Substitutions in a minibinder against a tyrosine recombinase domain

The target is a Tyr recombinase domain-containing protein from Actinomycetota, possibly just one domain of it. Its binding site spans helices and loops and is rich in arginine and histidine, with some hydrophobic side chains among them.

Target sequence: MSFDHADEQVVQVQERGRKGWLPAFRDAMLFKTAYAFGLRRNEARMLDAVDFGRNPDGAEFGEYGVVYVRHGKAKKGSPPKRRSVLTVFDWSAEILQQWNEEVRPLFATAGTGALWPSERSARVGFSQMNARFAAYRDALGLDEGLDFHSFRRSYVTHLIEDGWDARFVQEQVGHEHASTTAIYTCVSSDFRTRTLRRALDATMEAALRPARRA

The binder has 91 residues and meets the site mainly through its second helix, where all the substitutions below lie.

Starting sequence: MSAEEKLKKAMKKLKKSIKKKIKKAKKLLKDRDKINIPSEIQYLFDMIADLEDEYEDYKSKSTDDDKEDIKELKDMLKELQKLKKKLEKML

Predicted complex (target, then binder):
């Protein structure tokens, strides 16, 4: 039972009513964003709608050329670490623009500035994120060992396999002590992250399909 | 489910997750000669950061009735941080 079945279920929820489609769409965008920028769970959770900017060296990404991560892991007693994550996937700017401008405002709770509102509060919680990811994973028949952090691991694997410089990838994910060897070893055989990447690609293709025909 | 029941369930899940990572850290320290250890250590460090974020969220929602649970989780996270420091020397 392939990713096609899970994609059909997302479409079916959207077609049957608005009650279930908004949270499902938010989840898809949240997961894609976590993957597209290699974010930890709380880094993704704590993004605000304004945490984006232009990258002069990536003008093709417009206003979504960089993500400002404000809640990276800090030393004990220090404020959260901050880093800029450069956009590297063409589709990620498009999905963020669609989400932030067209869909996020449909949540009644969106007025607080959080990028990922929940149905009843300003920002999705850890329990909700964990439950929504587990449901997504299980509906797609993906390995039970996958968790939200698997998006970050999948991002690293993808970039290294595509030939990106290991130091660049390390800086993107904010690994303070990662060696070049640790990054390369991470790439070498993680089939679970490839399965997750394929599921996201199928979901992204469905979400980005233009309404060009009747 | 009440707010109190949700918080207790979150505590139990967090405790279980921290126990798993302590066990994983000890295993990596024992298996230090295996070829894939550096990537597993880096993955573990990212998961420890996520657990610490979840602990702070739990703590922010807790009351005086939860102070023994907070102490227990804090002590477990301290143990995990000591193991993390040992693993850092392997990188």
């Amino acid at each position: 039972m392939s990713f096609d079945h899970a994609d059909e279920q997302v479409v079916q929820v959207q077609e049957r009513g608005r009650k279930g489609w908004l949270p499902a769409f938010r989840d898809a965008m949240l997961f894609k964003t976590a993957y597209a920028f290699g974010l930890r769970r709380n880094e993704a959770r704590m993004l605000d709608a304004v945490d984006f900017g232009r990258n002069p060296d990536g003008a093709e990404f417009g206003e979504y050329g960089v993500v400002y991560v404000r809640h990276g892991k800090a030393k004990k007693g220090s404020p959260p670490k901050r880093r800029s994550v450069l956009t590297v996937f063409d589709w990620s700017a498009e999905i963020l623009q669609q989400w932030n401008e067209e869909v996020r405002p449909l949540f009644a709770t969106a007025g607080t500035g959080a990028l990922w509102p929940s149905e009843r509060s300003a920002r999705v919680g850890f329990s909700q994120m964990n439950a929504r990811f587990a449901a997504y994973r299980d509906a797609l028949g993906l390995d039970e060992g996958l968790d939200f952090h698997s998006f970050r691991r999948s991002y690293v694997t993808h970039l290294i396999e595509d030939g990106w410089d290991a130091r660049f990838v390390q800086e993107q994910v904010g690994h303070e002590h990662a060696s070049t060897t640790a990054i390369y070893t991470c790439v070498s055989s993680d089939f679970r992250t490839r399965t997750l990447r394929r599921a996201l690609d199928a979901t992204m293709e469905a979400a980005l399909r233009p309404a060009r025909r009747a | 489910m009440s707010a109190e029941e949700k918080l207790k369930k979150a505590m139990k899940k967090l405790k279980k997750s921290i126990k798993k990572k302590i066990k994983k850290a000890k295993k990596l320290l024992k298996d230090r000669d295996k070829i894939n250890i550096p990537s597993e250590i880096q993955y573990l460090f990212d998961m420890i950061a996520d657990l610490e974020d979840e602990y702070e969220d739990y703590k922010s929602k807790s009351t005086d009735d939860d102070k023994e649970d907070i102490k227990e989780l804090k002590d477990m996270l301290k143990e995990l941080q000591k193991l993390k420091k040992k693993l850092e020397k392997m990188l």

Nothing here is measured by experiment; structures and binding effects alike are computational predictions. Each mutant is made from the best design so far and compared with it, and only improvements are carried forward.

Glu52Gln in the binder is predicted to be on par with the starting design. Glutamate forms a salt bridge with target Lys73, whereas neutral glutamine finds no lasting partner, so this bridge appears to be worth little.

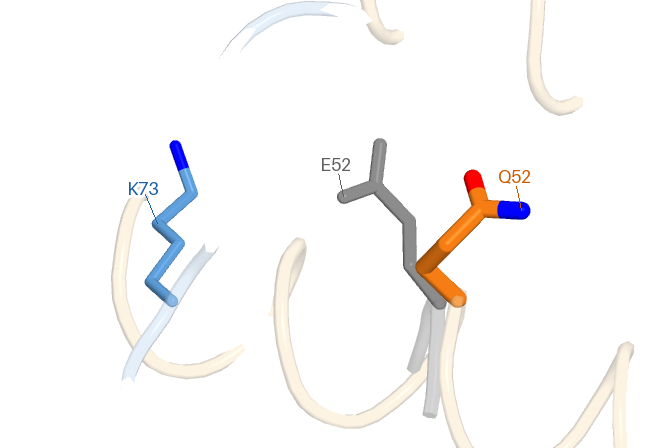
Glu52Gln beside target Lys73, with the old side chain in gray, the new one in orange and the target in blue. These views use one predicted model apiece and draw its polar contacts as dashes; the description keeps to bonds found in a majority of the models.

For Met47Tyr, the computed verdict is an improved binder. Methionine rests against target His149; tyrosine keeps that contact and also reaches target Asp147, packing against it and forming a hydrogen bond. Nearby, binder Asp50 gains a hydrogen bond to His149, while binder Asp46 stops resting on that ring. A ring tipped with a hydroxyl plausibly suits this polar patch, and Tyr47 is kept.

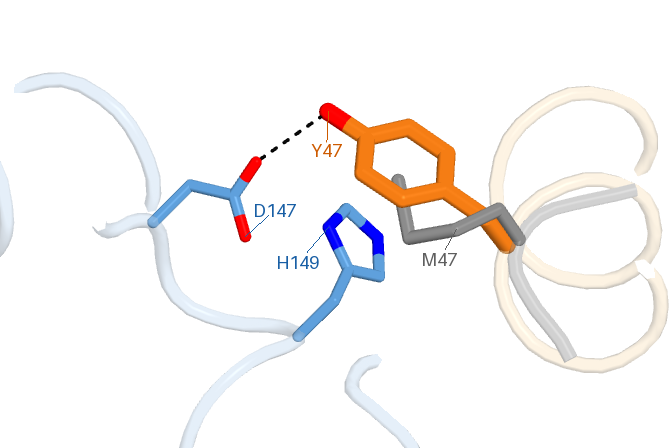
Met47Tyr with target Asp147 and His149.

With Gln42Gly, predicted binding is down against the best design so far. Glutamine lies against target His175 and Ala178, while glycine only grazes target Thr180 and Tyr184, and the binder shifts position. Lost packing may be responsible, as may glycine's tendency to loosen a helix.

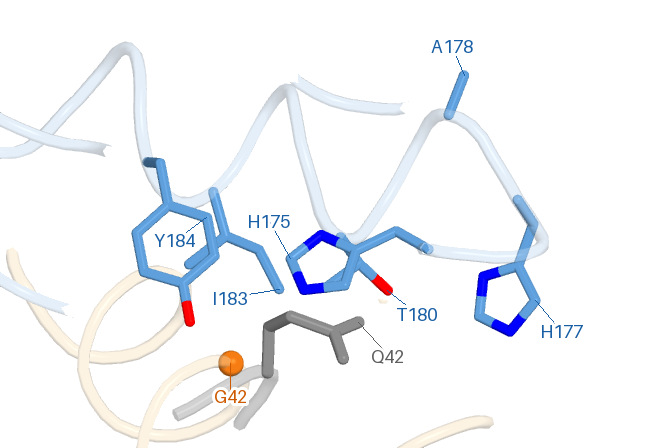
Gln42Gly with target residues including His175, Ala178, Thr180 and Tyr184.

When Glu54Leu is tried, modelled binding drops sharply. Glutamate forms a salt bridge with target Arg41, a hydrogen bond with target Asn130 and a packing contact with target Phe126. Leucine cannot supply the polar interactions, which may be why no reliable binding arrangement emerges.

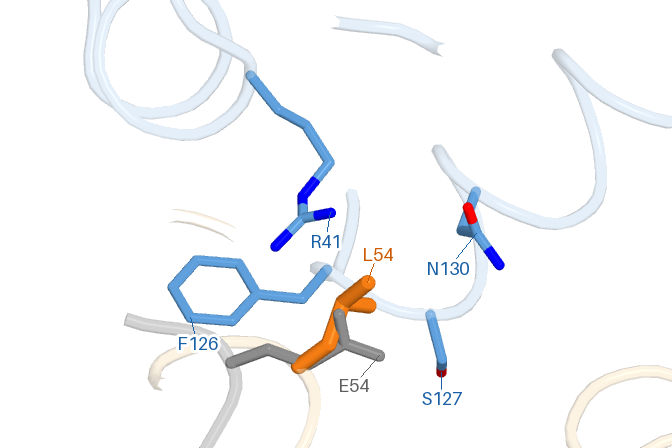
Glu54Leu with target Arg41, Phe126, Ser127 and Asn130.

The binder bearing Glu54Val is predicted to fall far short of the best design so far. Its placement is again uncertain. Valine is smaller than leucine but equally unable to pair with target Arg41, suggesting that the trouble is lost polar chemistry more than bulk.

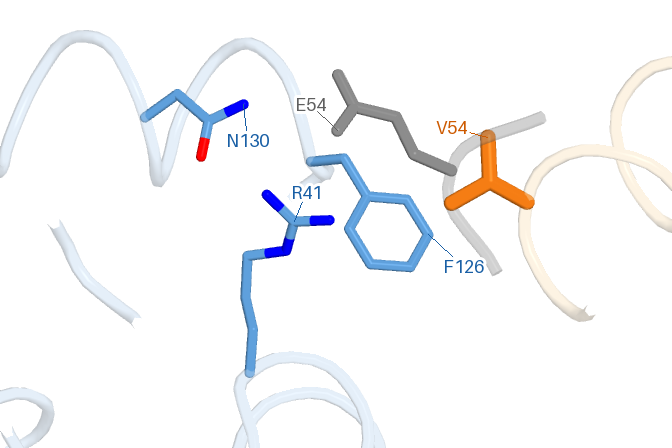
Glu54Val laid onto the earlier design's pose, with target Arg41, Phe126 and Asn130.

Asp46Trp is expected to give a much poorer binder. Aspartate makes a salt bridge with target Arg152 and a hydrogen bond with target His175, and the mutant cannot be placed with confidence. Tryptophan removes the charge and adds a large ring, so either could be at fault.

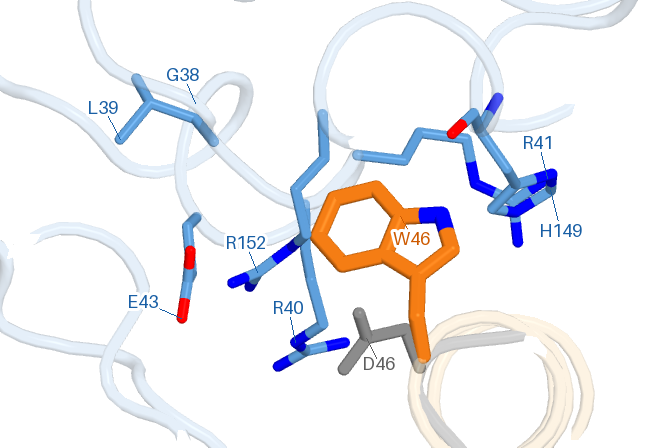
Asp46Trp laid onto the earlier design's pose, with target residues including Arg40, His149 and Arg152.

For Asp53Ala, the prediction is an improved binder. Alanine gives up salt bridges to target Arg40 and Lys73 and contact with target Phe126, retaining only its contact with target Asn42. Its neighbors, however, change partners: binder Asp46 picks up Arg40, while binder Asp50 leaves Arg40 for a salt bridge with target Arg41 and a hydrogen bond to the Asn42 backbone. Thinning a crowded cluster of acids may let the remaining ones pair more favorably. Ala53 is kept alongside Tyr47.

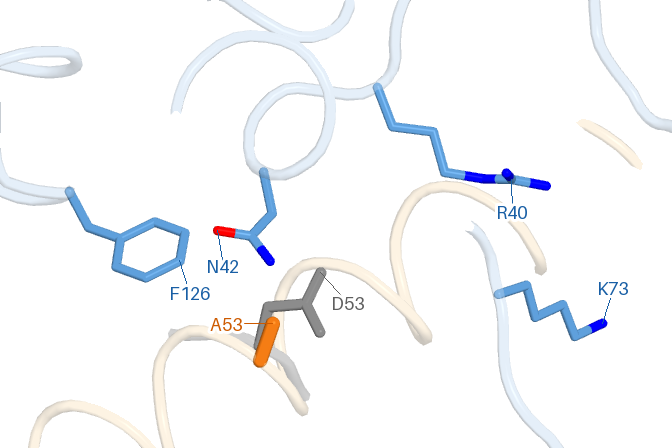
Asp53Ala with target Arg40, Asn42, Lys73 and Phe126.

With Glu54Ser, computed binding is far down. Serine still touches target Phe126, but the salt bridge to target Arg41 becomes a hydrogen bond and the binder moves on the site. Polarity alone seems a poor replacement for glutamate's charge and reach.

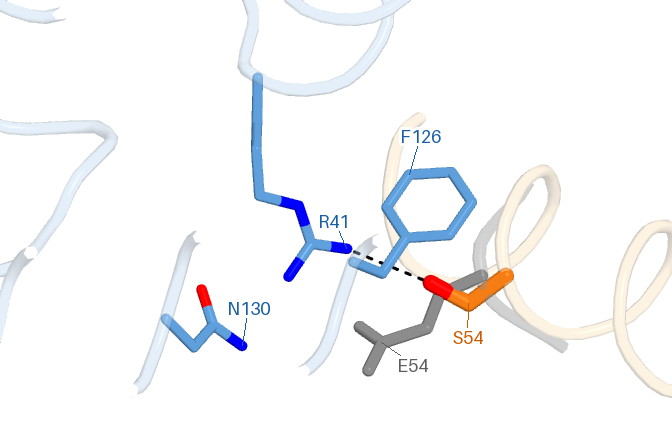
Glu54Ser with target Arg41, Phe126 and Asn130.

Asp46Ala causes a steep drop in modelled binding. The aspartate by now bridges target Arg40 and Arg152 and hydrogen-bonds to target His175; without it, there is no dependable model of the complex. Since small alanine fails as large tryptophan does, the missing carboxylate is the likelier common cause.

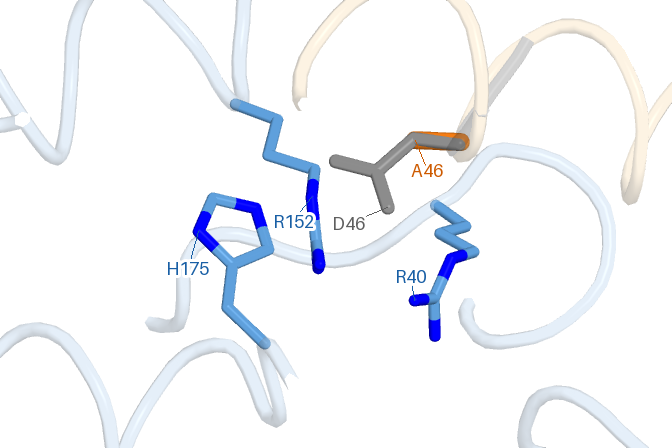
Asp46Ala laid onto the earlier design's pose, with target Arg40, Arg152 and His175.

The binder bearing Tyr47Val is predicted to perform like the best design so far. Valine retains contact with target His149 but loses target Asp147. Binder Tyr43 takes over the hydrogen bond to Asp147 and also meets His149, which may compensate. Tyr47 stays.

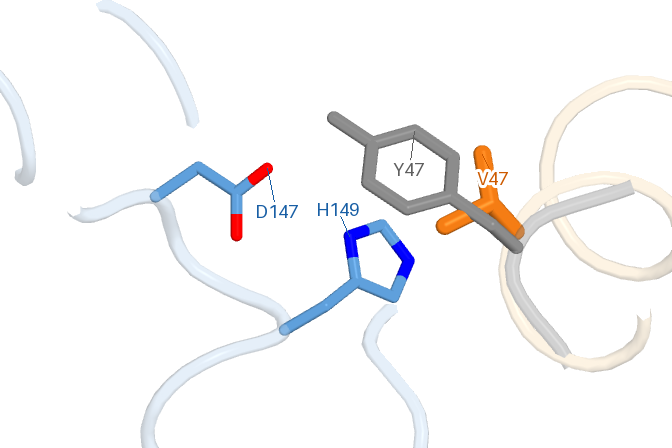
Tyr47Val with target Asp147 and His149.

Asp50Met is expected to bind far more poorly than the best design so far. The aspartate engages target Arg41 through a salt bridge, and target His149 and the backbone of Arg41 and Asn42 through hydrogen bonds. Methionine presumably cannot sustain this network, and the mutant has no well-defined position on the site.

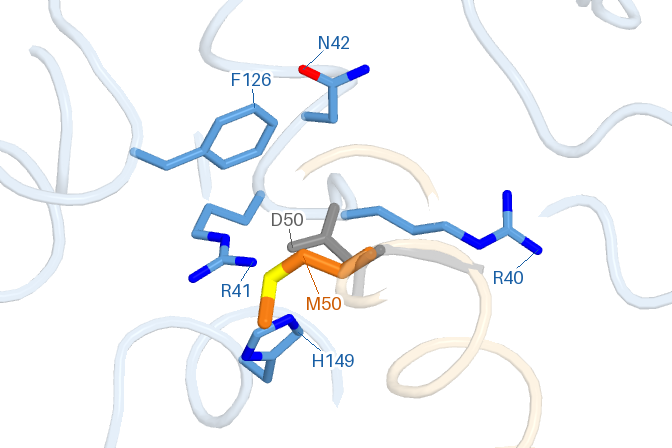
Asp50Met laid onto the earlier design's pose, with target residues including Arg41, Asn42 and His149.

For Pro38Glu, the computed verdict is an equivalent binder. Proline, near the start of the helix, only brushes target Ala182, whereas glutamate lies against target Thr185. The binder shifts, its Tyr43 gaining a hydrogen bond to target Asp147 and its Glu40 losing a salt bridge to target Arg153. Gains and losses appear to cancel.

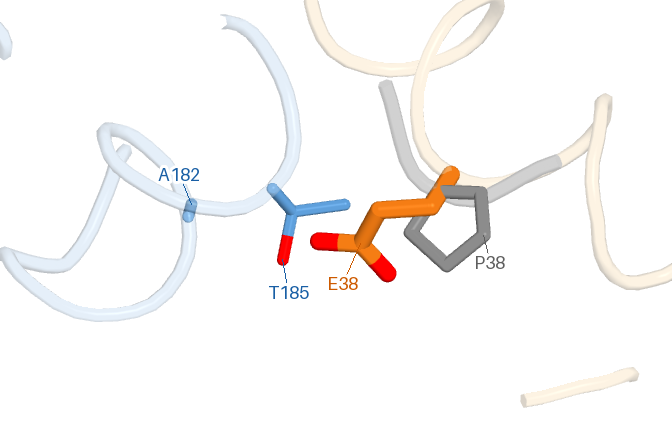
Pro38Glu with target Ala182 and Thr185, the old binder laid onto the new pose.

With Asp50Leu, predicted binding is down sharply, and the binder's placement is unresolved. Leucine branches much as aspartate does but cannot make its polar contacts with target Arg41, Asn42 and His149. Together with the methionine result, this points to a need for the carboxylate.

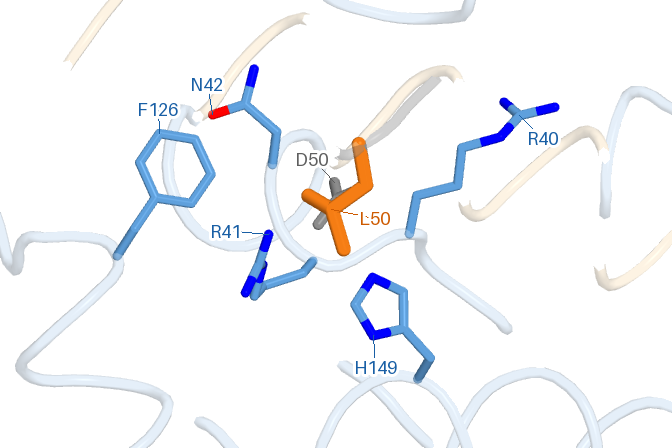
Asp50Leu laid onto the earlier design's pose, with target residues including Arg41, Asn42 and His149.

When Ser39Ile is tried, modelled binding rises. Serine makes only glancing contact with target Thr185, but isoleucine settles against target Ile183 and Tyr184, and binder Tyr43 gains contact with target His175. The larger nonpolar side chain probably helps by covering this hydrophobic patch. Ile39 is carried forward.

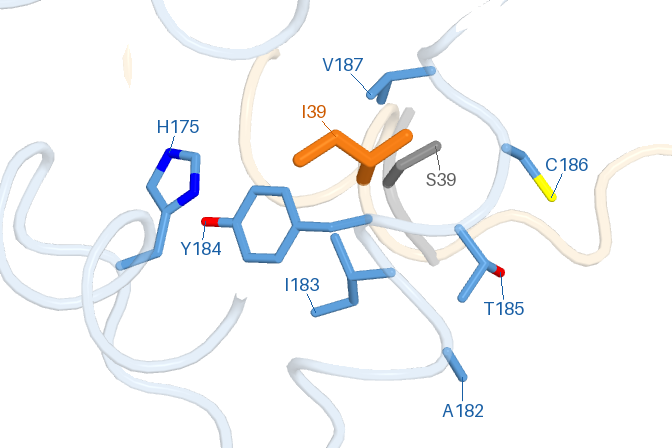
Ser39Ile with target residues including His175, Ile183, Tyr184 and Thr185.

The binder bearing Asp57Glu is predicted to match the best design so far. Either acid forms a salt bridge with target Arg45 and rests against target Phe126, so the extra length seems to matter little.

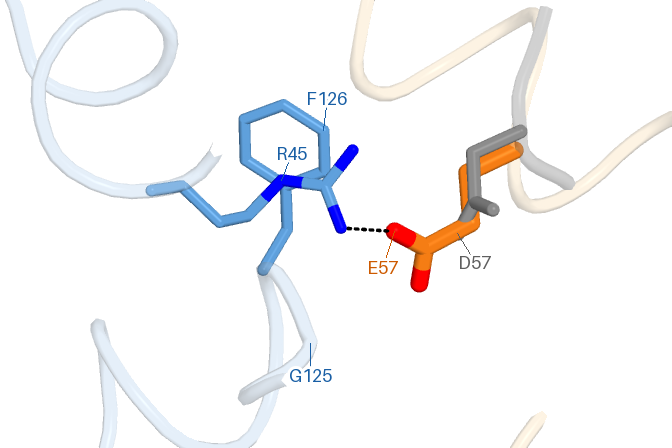
Asp57Glu with target Arg45, Gly125 and Phe126.

Gln42Met is expected to be on par with the best design so far. Methionine keeps glutamine's contacts with target His175 and His177 and adds target Ala178. Set beside the glycine result, this suggests that the position needs a side chain of some substance, though not necessarily an amide.

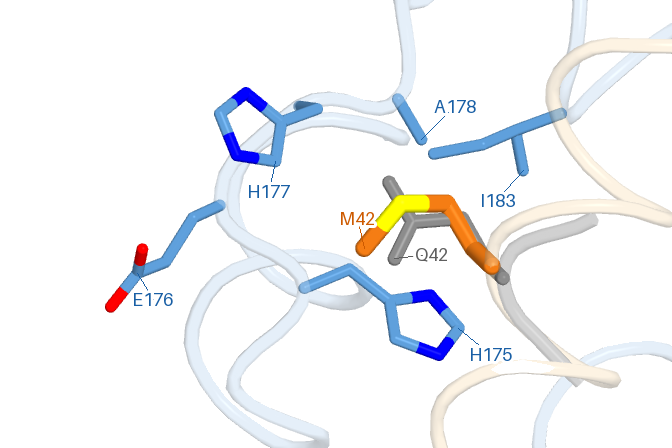
Gln42Met with target residues including His175, His177 and Ala178.

For Glu54Asn, the computed verdict is a severely impaired binder. Glutamate pairs with target Arg41 and lies against target Phe126, whereas the shorter, neutral asparagine yields no trustworthy arrangement. Every replacement tried here removes the negative charge, the likeliest reason for their shared outcome.

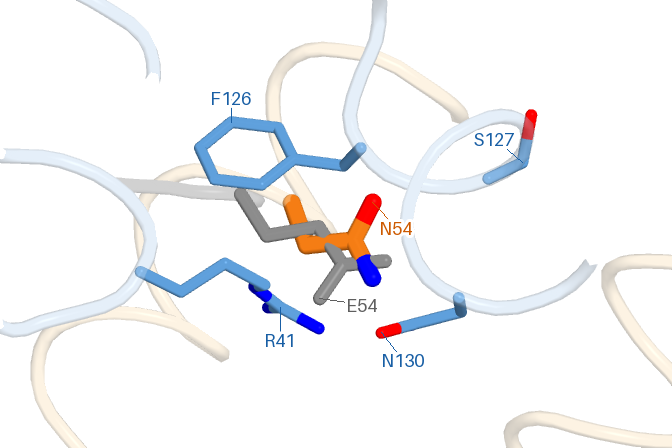
Glu54Asn with target Arg41, Phe126, Ser127 and Asn130.

With Tyr47Asn, predicted binding is flat. Asparagine loses target Asp147 but stays against target His149 and hydrogen-bonds to it, while binder Asp50 loses its salt bridge to target Arg41. The new bond may offset the losses. The contacts do not fully explain why valine and asparagine match tyrosine when methionine, in an earlier design, does not.

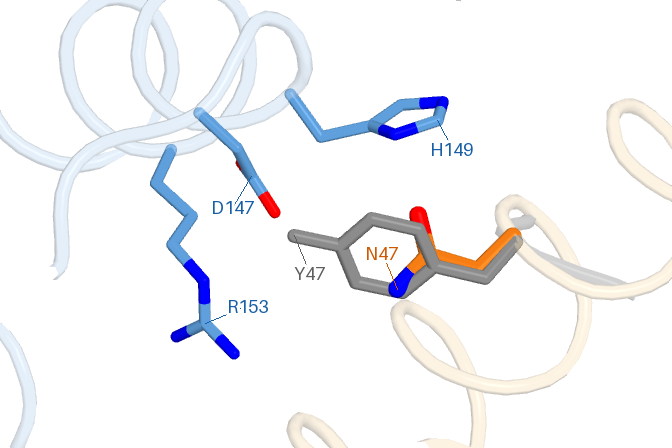
Tyr47Asn with target Asp147, His149 and Arg153.

The best design overall is Ser39Ile + Met47Tyr + Asp53Ala. It is predicted to bind far better than the starting design, and its interface is modelled with confidence.

Final sequence: MSAEEKLKKAMKKLKKSIKKKIKKAKKLLKDRDKINIPIEIQYLFDYIADLEAEYEDYKSKSTDDDKEDIKELKDMLKELQKLKKKLEKML

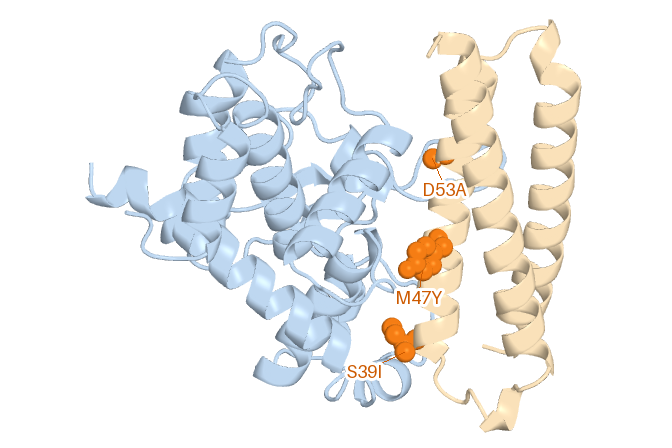
The final complex, with the target in pale blue, the binder in pale orange and the side chains of Ile39, Tyr47 and Ala53 as orange spheres.

The predictions favor a helix that presents well-placed acids to this arginine-rich site. Binder Asp46 pairs with target Arg40 and Arg152, and binder Asp50 and Glu54 with target Arg41. These acids appear to carry the interface, and every uncharged replacement tried, large or small, brings a heavy predicted loss. Not every salt bridge is valuable, however: binder position 52 can lose its charge, and position 53 does better with alanine than with aspartate.

Around this core, the predictions favor a hydrophobic side chain such as isoleucine at binder position 39, against target Ile183 and Tyr184, and glutamine or methionine at position 42, against target His175 and His177. Binder position 47, facing target His149, accepts tyrosine, valine or asparagine; position 57 takes either acid, and position 38 proline or glutamate. The changes to avoid are glycine at position 42 and, above all, loss of the carboxylate at position 46, 50 or 54.